The starting design was an antibody Fv directed against a phosphoribosylpyrophosphate synthetase from Chitinophaga, or possibly one domain of that protein.

Target: MKDYVSLAAALQELYNNGYCVDFTTDTVCLYCGEYDIRLDPEDFHIDEYVELTASAGSDAGKIVYAITSISGEKGTLVLNAGTYIASINARMARKLRLDQ

Starting design: VH: EVQLLESGGGLVQPGGSLRLSCAASGFTVSSYHMSWVRQAPGKGLEWVSSISRSRDGTYYADSVKGRFTISRDNSKNTLYLQMNSLRAEDTAVYYCARHGLSEGALLTGMDVWGQGTTVTVSS VL: QAVLTQPASLSASPGASASLTCTLRSGDLIFIKNVYWYQQKPGSPPQYLLRYANDKNKQQGSGVPSRFSGSKDASANAGILLISGLQSEDEADYYCMISLNDERVFGGGTKLTVL

Backbone model:
């Protein structure tokens, strides 16, 4: 797990390593509308994650996940640390390590 | 032979409603990600709405959220756009488009387009 | 501020090359985006040309000649459509598009004139 100086640096390195899908999440799943992908918690693996605690400004407190789906799609997910939504699916919260 | 044919355009007063249809031939509409894209007279392209092929997702541009609804009828192989609370700025040619599939069945660009249907919102 | 900015017009001679830019707003990174390109001739619907993410992740539209290609200029935060060996039928409007927050966003378009 590497330390990154910025969100942009983290995303660029992950993109260069094949993590090209820009995932987002809702209360129950990951999705990417660009590729028409929706993934339940059992459909993907977190290869690595890092919290950008060393960054200043708007990047501080963001978490970047490197994700591979069971179908082989590789992508990223960016969340703000501490933005746990009370209605989020418990399986998704555990998968993303947000229930700690 | 893959084709899309839009219909249902016309003149409507502000606040009115129209339903656009897009009849597909040569492919099954439920097997593809489908979009509506519009173009105001003399202006550029604007994405309006999409409906996913799987897990039944719908997506809308902010300018139309709450007013427009995308749907499809698999028995008629037809895509629809229900447009409510129409405004002058909704005046455009409305295109129906099919997204292509690349290696691994991932979406790529909109590779099939209809000829468009014209919607005019005017008092 | 527009999400994508394209020059309104560009002129080039037959046989030459044209380089059409599509600049993404500050705060978003073109480097990590697929850039989709469309051609539209007067009175016709758009036609899909290609998608470019990088040299290992790109897709040419069906029947689109190889003289159309994509690239990026990371320092300008821009996608680029290169058209080589310009022909008179290449005179058209060209739109770039990206996916942002699961919405699709078009640039304003560039009118290419082939003199």
């Amino acid at each position: 797990m590497k330390d990154y100086v910025s969100l942009a640096a983290a995303l660029q390195e992950l993109y260069n390593n094949g993590y090209c899908v820009d995932f987002t999440t809702d209360t129950v799943c990951l999705y990417c509308g660009e590729y028409d992908i929706r993934l339940d918690p059992e459909d993907f693996h977190i290869d690595e994650y890092v919290e950008l605690t060393a960054s200043a400004g708007s990047d501080a407190g963001k978490i970047v996940y490197a994700i591979t789906s069971i179908s082989g799609e590789k992508g990223t997910l960016v969340l703000n640390a501490g933005t746990y939504i009370a209605s989020i699916n418990a399986r998704m919260a555990r998968k993303l390590r947000l229930d700690q | 032979e893959v084709q899309l044919l839009e219909s249902g355009g016309g003149l409507v007063q502000p606040g009115g409603s129209l339903r656009l249809s897009c009849a597909a031939s040569g492919f099954t509409v439920s097997s593809y990600h489908m979009s509506w894209v519009r173009q105001a007279p003399g202006k550029g392209l604007e994405w309006v709405s999409s409906i996913s092929r799987s897990r039944d997702g719908t997506y809308y541009a902010d300018s139309v959220k709450g007013r427009f609804t995308i749907s499809r009828d698999n028995s008629k192989n037809t895509l629809y756009l229900q447009m409510n609370s129409l405004r002058a700025e909704d005046t455009a040619v409305y295109y129906c488009a099919r997204h292509g599939l690349s290696e691994g069945a991932l979406l790529t660009g909109m590779d099939v387009w209809g000829q468009g249907t014209t919607v005019t919102v005017s008092s | 501020q527009a999400v994508l900015t394209q020059p309104a017009s560009l002129s080039a001679s037959p046989g030459a090359s044209a380089s059409l830019t599509c600049t993404l707003r500050s705060g978003d990174l073109i480097f990590i985006k697929n850039v989709y390109w469309y051609q539209q001739k007067p009175g016709s619907p758009p036609q899909y040309l290609l998608r470019y993410a990088n040299d290992k992740n790109k897709q040419q539209g069906s029947g689109v000649p190889s003289r159309f290609s994509g690239s990026k200029d990371a320092s300008a935060n821009a996608g680029i459509l290169l058209i080589s060996g310009l022909q008179s039928e290449d005179e058209a409007d060209y739109y770039c598009m990206i996916s942002l927050n699961d919405e699709r966003v078009f640039g304003g378009g560039t009118k290419l004139t082939v003199l």

All structures were predicted, and each outcome came from comparing computed interfaces rather than from measurement. Residues are numbered sequentially along each chain, and those of the binder are marked VH or VL.

The Fv sat over the target's Gly33–Tyr35 loop, where VL Asn34 and VL Tyr36 hydrogen-bonded to target Glu34. On one side, VL Leu29, Phe31 and Ile32 lay against a target helix that presented Ala8, Leu11, Gln12, Tyr15 and Asn16. On the other, VH Arg53 and Arg55 formed salt bridges with target Asp36 and Asp40, respectively.

## VH Arg55 and VL Phe31

The first variant combined VH Arg55→Asp with VL Phe31→Asn, and the predicted change in binding was a large decrease from the start. The arginine had rested against target Arg38 and paired with Asp40, while the phenylalanine had covered target Gln12, Tyr15 and Asn16. The variant could not be placed reliably on the target. Both an acid near target Asp40 and the loss of an aromatic ring were plausible causes.

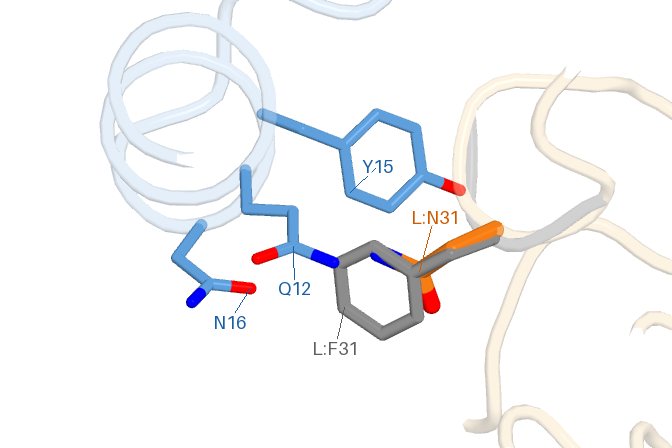
VL Phe31→Asn is laid onto the earlier pose beside target Gln12, Tyr15 and Asn16, with the old side chain gray, the new one orange and the target's residues blue. Throughout, dashed lines are the polar contacts of just the one model drawn; the text goes by what most predictions agree on, which may be fewer bonds.

## VH Ser54 and Gly57

Once VH Ser54→Arg and VH Gly57→Arg were introduced into CDR-H2, the Fv was predicted to bind more tightly. The serine had only grazed target Asp36, and its replacement made no lasting contact. VH Arg57, however, lay against target Tyr31, whereas the glycine had had no steady partner, and VH Arg53 gained packing against target Asp36. Longer, positive side chains may have suited this generally acidic surface, although neither swap was tested alone. Both were carried forward in the best design so far.

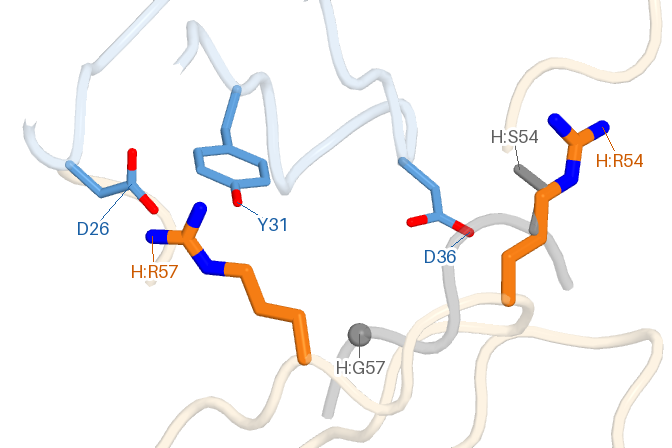
VH Ser54→Arg and VH Gly57→Arg are shown with target Asp26, Tyr31 and Asp36.

## VL Phe31

For VL Phe31→His, the prediction pointed to a large loss of affinity. The phenylalanine had packed along the target helix at Gln12, Tyr15 and Asn16, and with histidine no dependable binding arrangement emerged. A smaller, more polar ring apparently could not stand in for it.

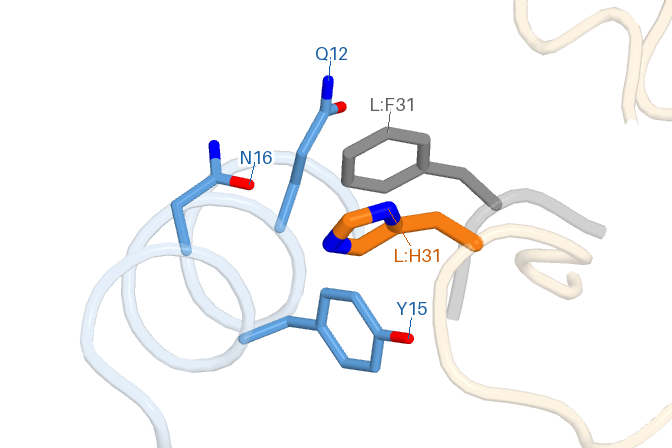
VL Phe31→His is overlaid on the earlier pose with target Gln12, Tyr15 and Asn16.

## VL Ile32

In modelled binding, VL Ile32→Lys was inferior to the best design so far. The isoleucine had contacted target Leu11 and Tyr15. Lysine kept the latter and added a salt bridge to target Asp22 and a hydrogen bond to Thr76. Next door, VL Phe31 gained a backbone hydrogen bond to target Tyr15 but lost its packing against Asn16. The new polar bonds seemingly did not repay the lost packing, perhaps because charged groups must shed water to form them.

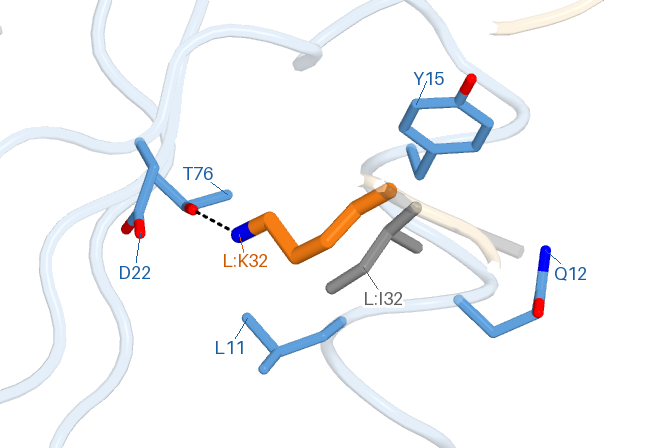
VL Ile32→Lys appears among target Leu11, Gln12, Tyr15, Asp22 and Thr76.

## VL Phe31 and Tyr36

Carrying VL Phe31→Tyr and VL Tyr36→His, the Fv was expected to be a much weaker binder. The original phenylalanine had covered the target helix, and the original tyrosine had both touched and hydrogen-bonded to target Glu34. The variant's position was too uncertain to assign contacts. An added hydroxyl may have crowded the helix, or the shorter histidine may have failed to reach the glutamate.

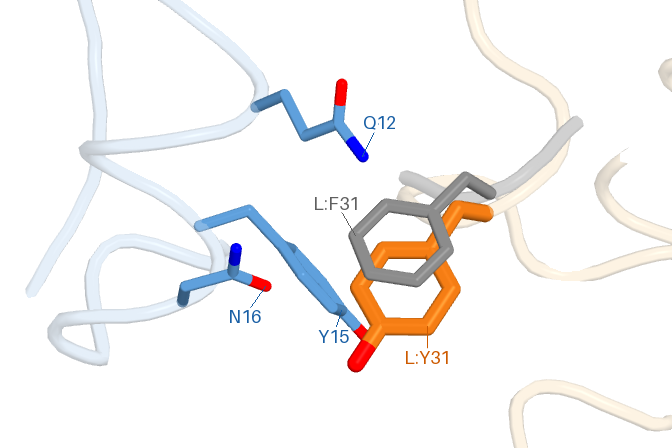
VL Phe31→Tyr is shown beside target Gln12, Tyr15 and Asn16.

## Lysine at VH 53

VH Arg53→Lys produced essentially no change in predicted binding. Lysine preserved the backbone hydrogen bond and the packing against target Asp36, but not the salt bridge. That bridge therefore seemed dispensable, at least while the side chain stayed long and positive. The arginine was retained.

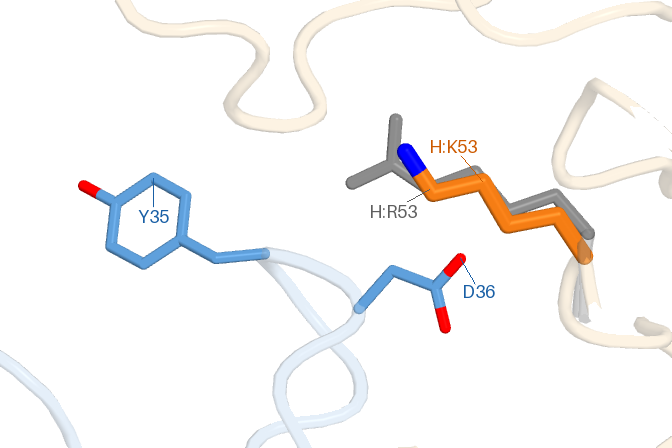
VH Arg53→Lys is drawn with target Tyr35 and Asp36.

## VL Asn34 and Arg104

With VL Asn34→Pro and VL Arg104→Lys in place, the Fv was computed to bind far more loosely. The asparagine had hydrogen-bonded to target Glu34 and Tyr35, whereas the arginine had only brushed target Gly33 and Glu34. No trustworthy complex was obtained. Proline, which lacks the side-chain amide and constrains the backbone, was the likelier cause, but the pairing left this unproven.

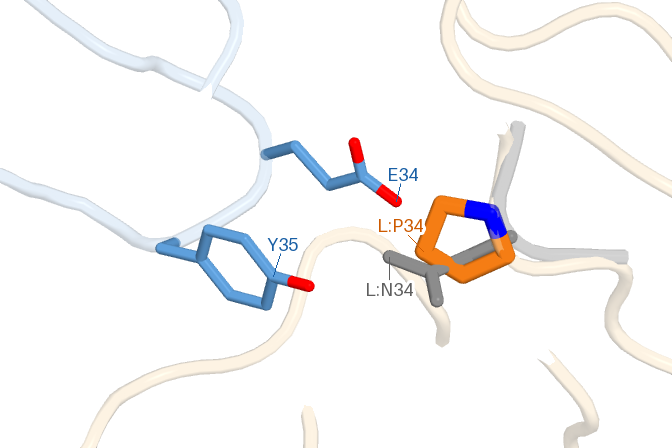
VL Asn34→Pro is superimposed on the earlier pose beside target Glu34 and Tyr35.

## VH Tyr59 and VL Arg104

The pair VH Tyr59→Asn and VL Arg104→Ser registered a predicted loss of affinity. The tyrosine had rested on target Gly33, and the arginine had lightly touched target Gly33 and Glu34. Neither replacement held a steady contact. Because glycine offers no side chain, a partner must reach its backbone, and these shorter residues probably could not.

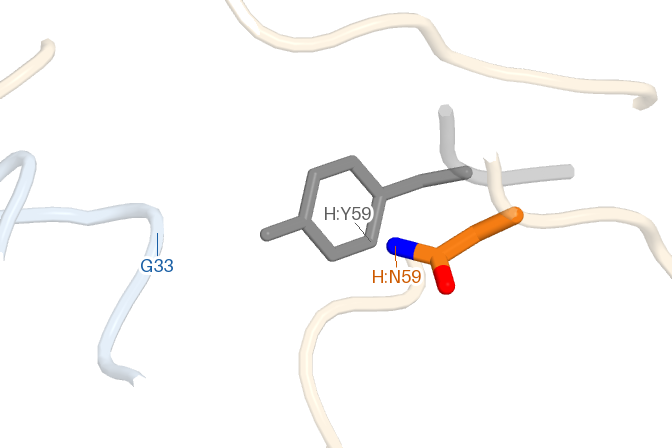
VH Tyr59→Asn appears next to target Gly33.

## Aspartate at VH 53

VH Arg53→Asp made the Fv far inferior to the best design so far in computed binding. Arginine had engaged target Asp36 through both backbone and side chain, but the aspartate variant found no convincing placement. Since lysine had been tolerated, the likely problem was a short, negative side chain facing another carboxylate.

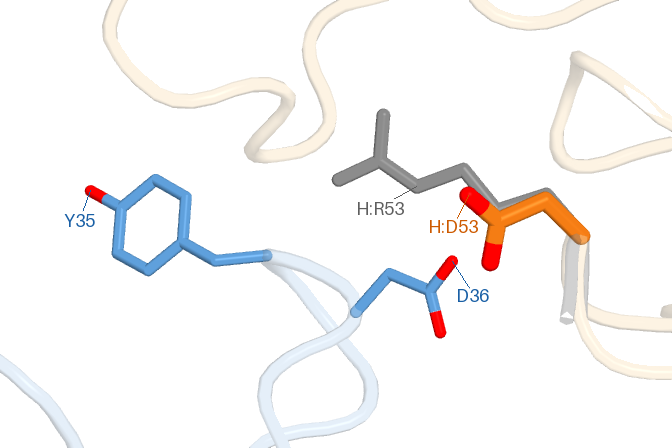
VH Arg53→Asp is laid onto the earlier pose with target Tyr35 and Asp36.

## VL Ser99

Bearing VL Ser99→Arg, the Fv was predicted to be a much weaker binder. This CDR-L3 serine had sat against target Glu34, and the variant could not be positioned with confidence. Although arginine complements glutamate in charge, there was probably too little room for it where VL Asn34 and Tyr36 already converged.

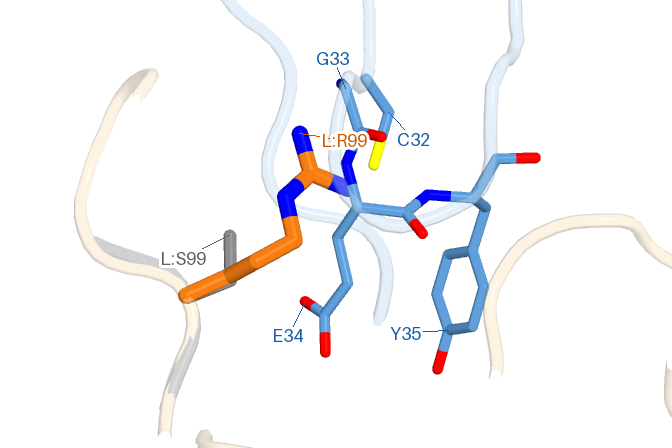
VL Ser99→Arg is overlaid on the earlier pose with target Cys32, Gly33, Glu34 and Tyr35.

## VL Ile32 and Asn34

Together, VL Ile32→Tyr and VL Asn34→Phe brought a large decrease in modelled binding. The isoleucine had fitted against target Leu11 and Tyr15, and the asparagine had bonded to target Glu34 and Tyr35. No reliable structure showed what replaced these contacts. Two bulky rings may have overfilled the site, and phenylalanine could not have reproduced the amide's hydrogen bonds.

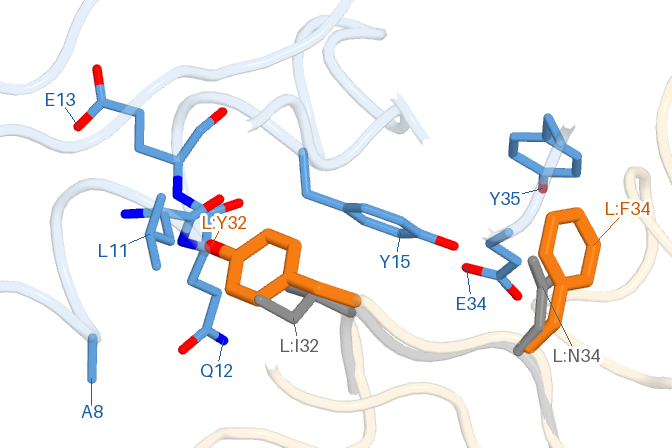
VL Ile32→Tyr and VL Asn34→Phe are set on the earlier pose with target Ala8, Leu11, Gln12, Glu13, Tyr15, Glu34 and Tyr35.

## VH His33

Once VH His33→Leu was made in CDR-H1, the Fv was predicted to bind more tightly. Histidine had only skimmed target Gly33 and Asp36, and leucine made similarly faint contact with these and Glu34. Elsewhere, VH Tyr59 and VL Asp102 gained packing against target Tyr31, although VH Arg57 came near the like charge of target Arg38. Leucine's own contacts did not explain the gain, which may have come from neighbouring residues settling differently. The swap joined the two arginines in the best design so far.

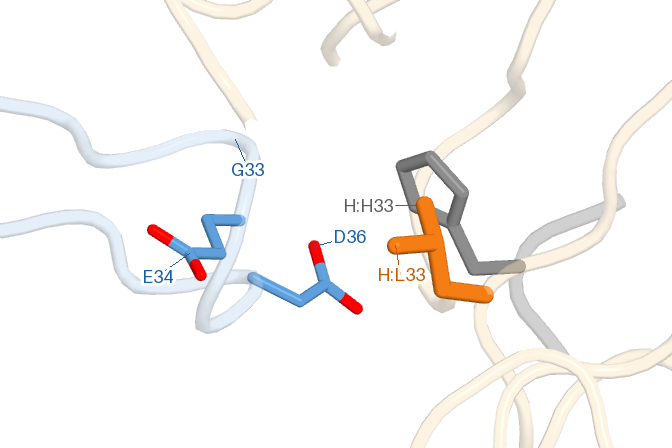
VH His33→Leu is shown with target Gly33, Glu34 and Asp36.

## VL Ile32 and Arg104

For VL Ile32→Phe with VL Arg104→Tyr, the computation signalled a large loss of affinity. Phenylalanine kept the contacts with target Leu11 and Tyr15 and added Gln12. Tyrosine hydrogen-bonded to the target backbone at Glu34, whereas arginine had done so at Gly33. Meanwhile, VL Leu29 lost its packing against target Ala8, as did VH Tyr59 against target Tyr31. The rings may thus have been accommodated at their neighbours' expense, though their separate effects were unknown.

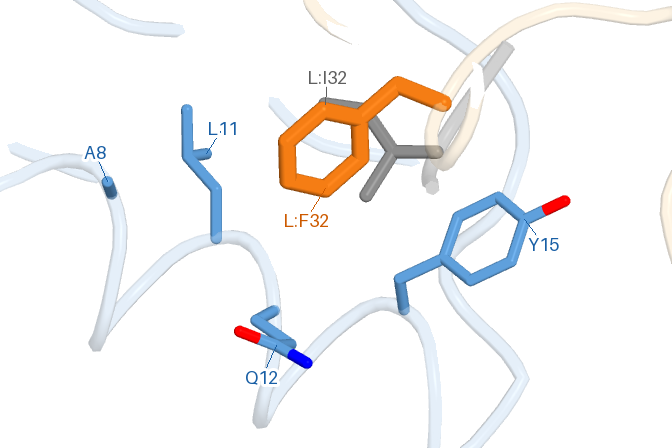
VL Ile32→Phe is drawn beside target Ala8, Leu11, Gln12 and Tyr15.

## VL Ser99 in the new background

Tried again, now alongside VH Leu33, VL Ser99→Arg was far inferior to the best design so far in predicted binding. Serine had still lain against target Glu34, and arginine again left the complex poorly defined. The repetition supported the inference that space here was limited.

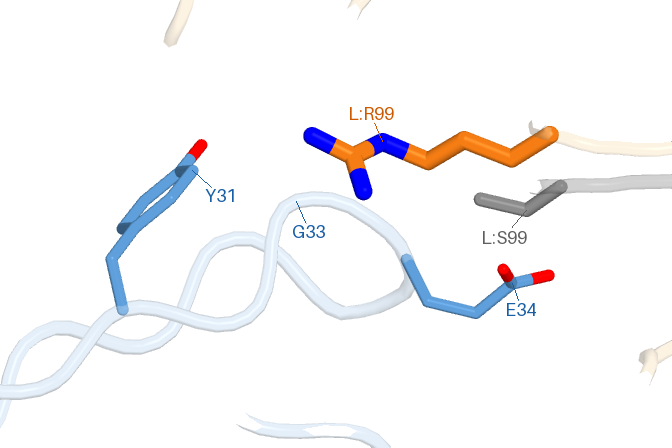
VL Ser99→Arg appears with target Tyr31, Gly33 and Glu34.

## VH Leu101

Carrying VH Leu101→Tyr in CDR-H3, the Fv was expected to be a weaker binder. Leucine had packed against target Tyr35, whereas tyrosine merely grazed target Asp36. The hydrogen bond from VL Asp102 to target Thr24 also disappeared. The larger, flat ring presumably fitted less well than the branched aliphatic chain.

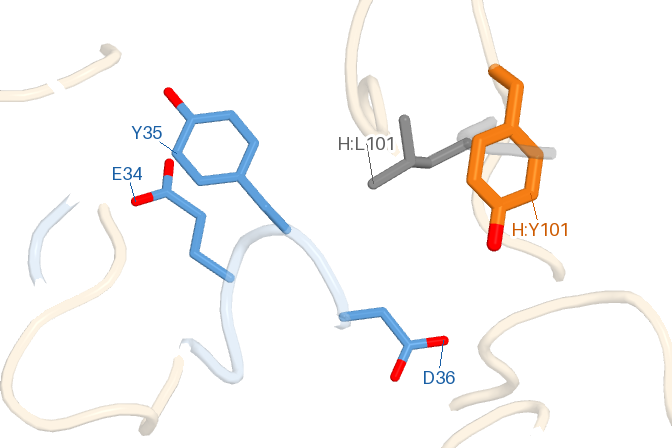
VH Leu101→Tyr is shown near target Glu34, Tyr35 and Asp36.

## The final design and the target's preferences

The best design overall carried VH His33→Leu, Ser54→Arg and Gly57→Arg, with VL unchanged. It was predicted to bind far better than the start, and its interface was modelled with moderate confidence.

Final design: VH: EVQLLESGGGLVQPGGSLRLSCAASGFTVSSYLMSWVRQAPGKGLEWVSSISRRRDRTYYADSVKGRFTISRDNSKNTLYLQMNSLRAEDTAVYYCARHGLSEGALLTGMDVWGQGTTVTVSS VL: QAVLTQPASLSASPGASASLTCTLRSGDLIFIKNVYWYQQKPGSPPQYLLRYANDKNKQQGSGVPSRFSGSKDASANAGILLISGLQSEDEADYYCMISLNDERVFGGGTKLTVL

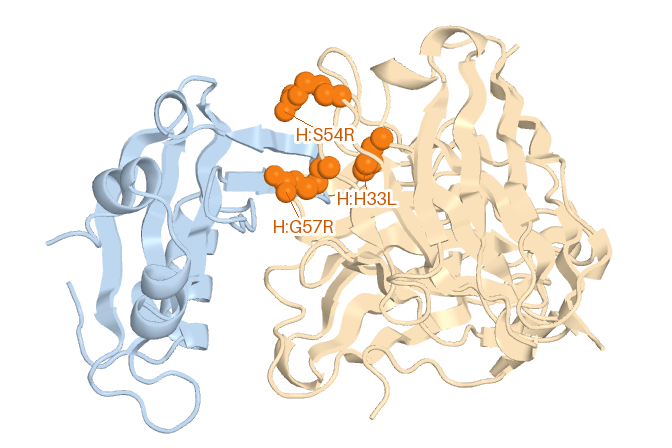
The whole final complex is shown with the target pale blue, the binder pale orange and the side chains that differ from the start as orange spheres.

Against the target helix, the predictions favored hydrophobic side chains of particular shapes: phenylalanine at VL 31 and isoleucine at VL 32. Around target Glu34, they favored keeping the hydrogen-bonding VL Asn34 and Tyr36 and the small VL Ser99. The rest of that loop was met by aliphatic VH Leu101 and Leu107 at target Tyr35, and by the long reach of VH Tyr59 and VL Arg104 at target Gly33. The evidence for VL 34, 36 and 104 and for VH 59 came only from paired swaps, and VH 107 was never varied.

Opposite target Asp36, the predictions favored a long, positive residue at VH 53, with leucine preferred to histidine at VH 33. They also favored the arginine pair at VH 54 and 57. In the final model, VH Arg57 lay against target Tyr31 and formed a salt bridge with Asp26, although both arginines approached the positive target Arg38. The changes to avoid, by these predictions, were an acid facing target Asp36, bulk around Glu34, and polar side chains in place of hydrophobic packing on the helix.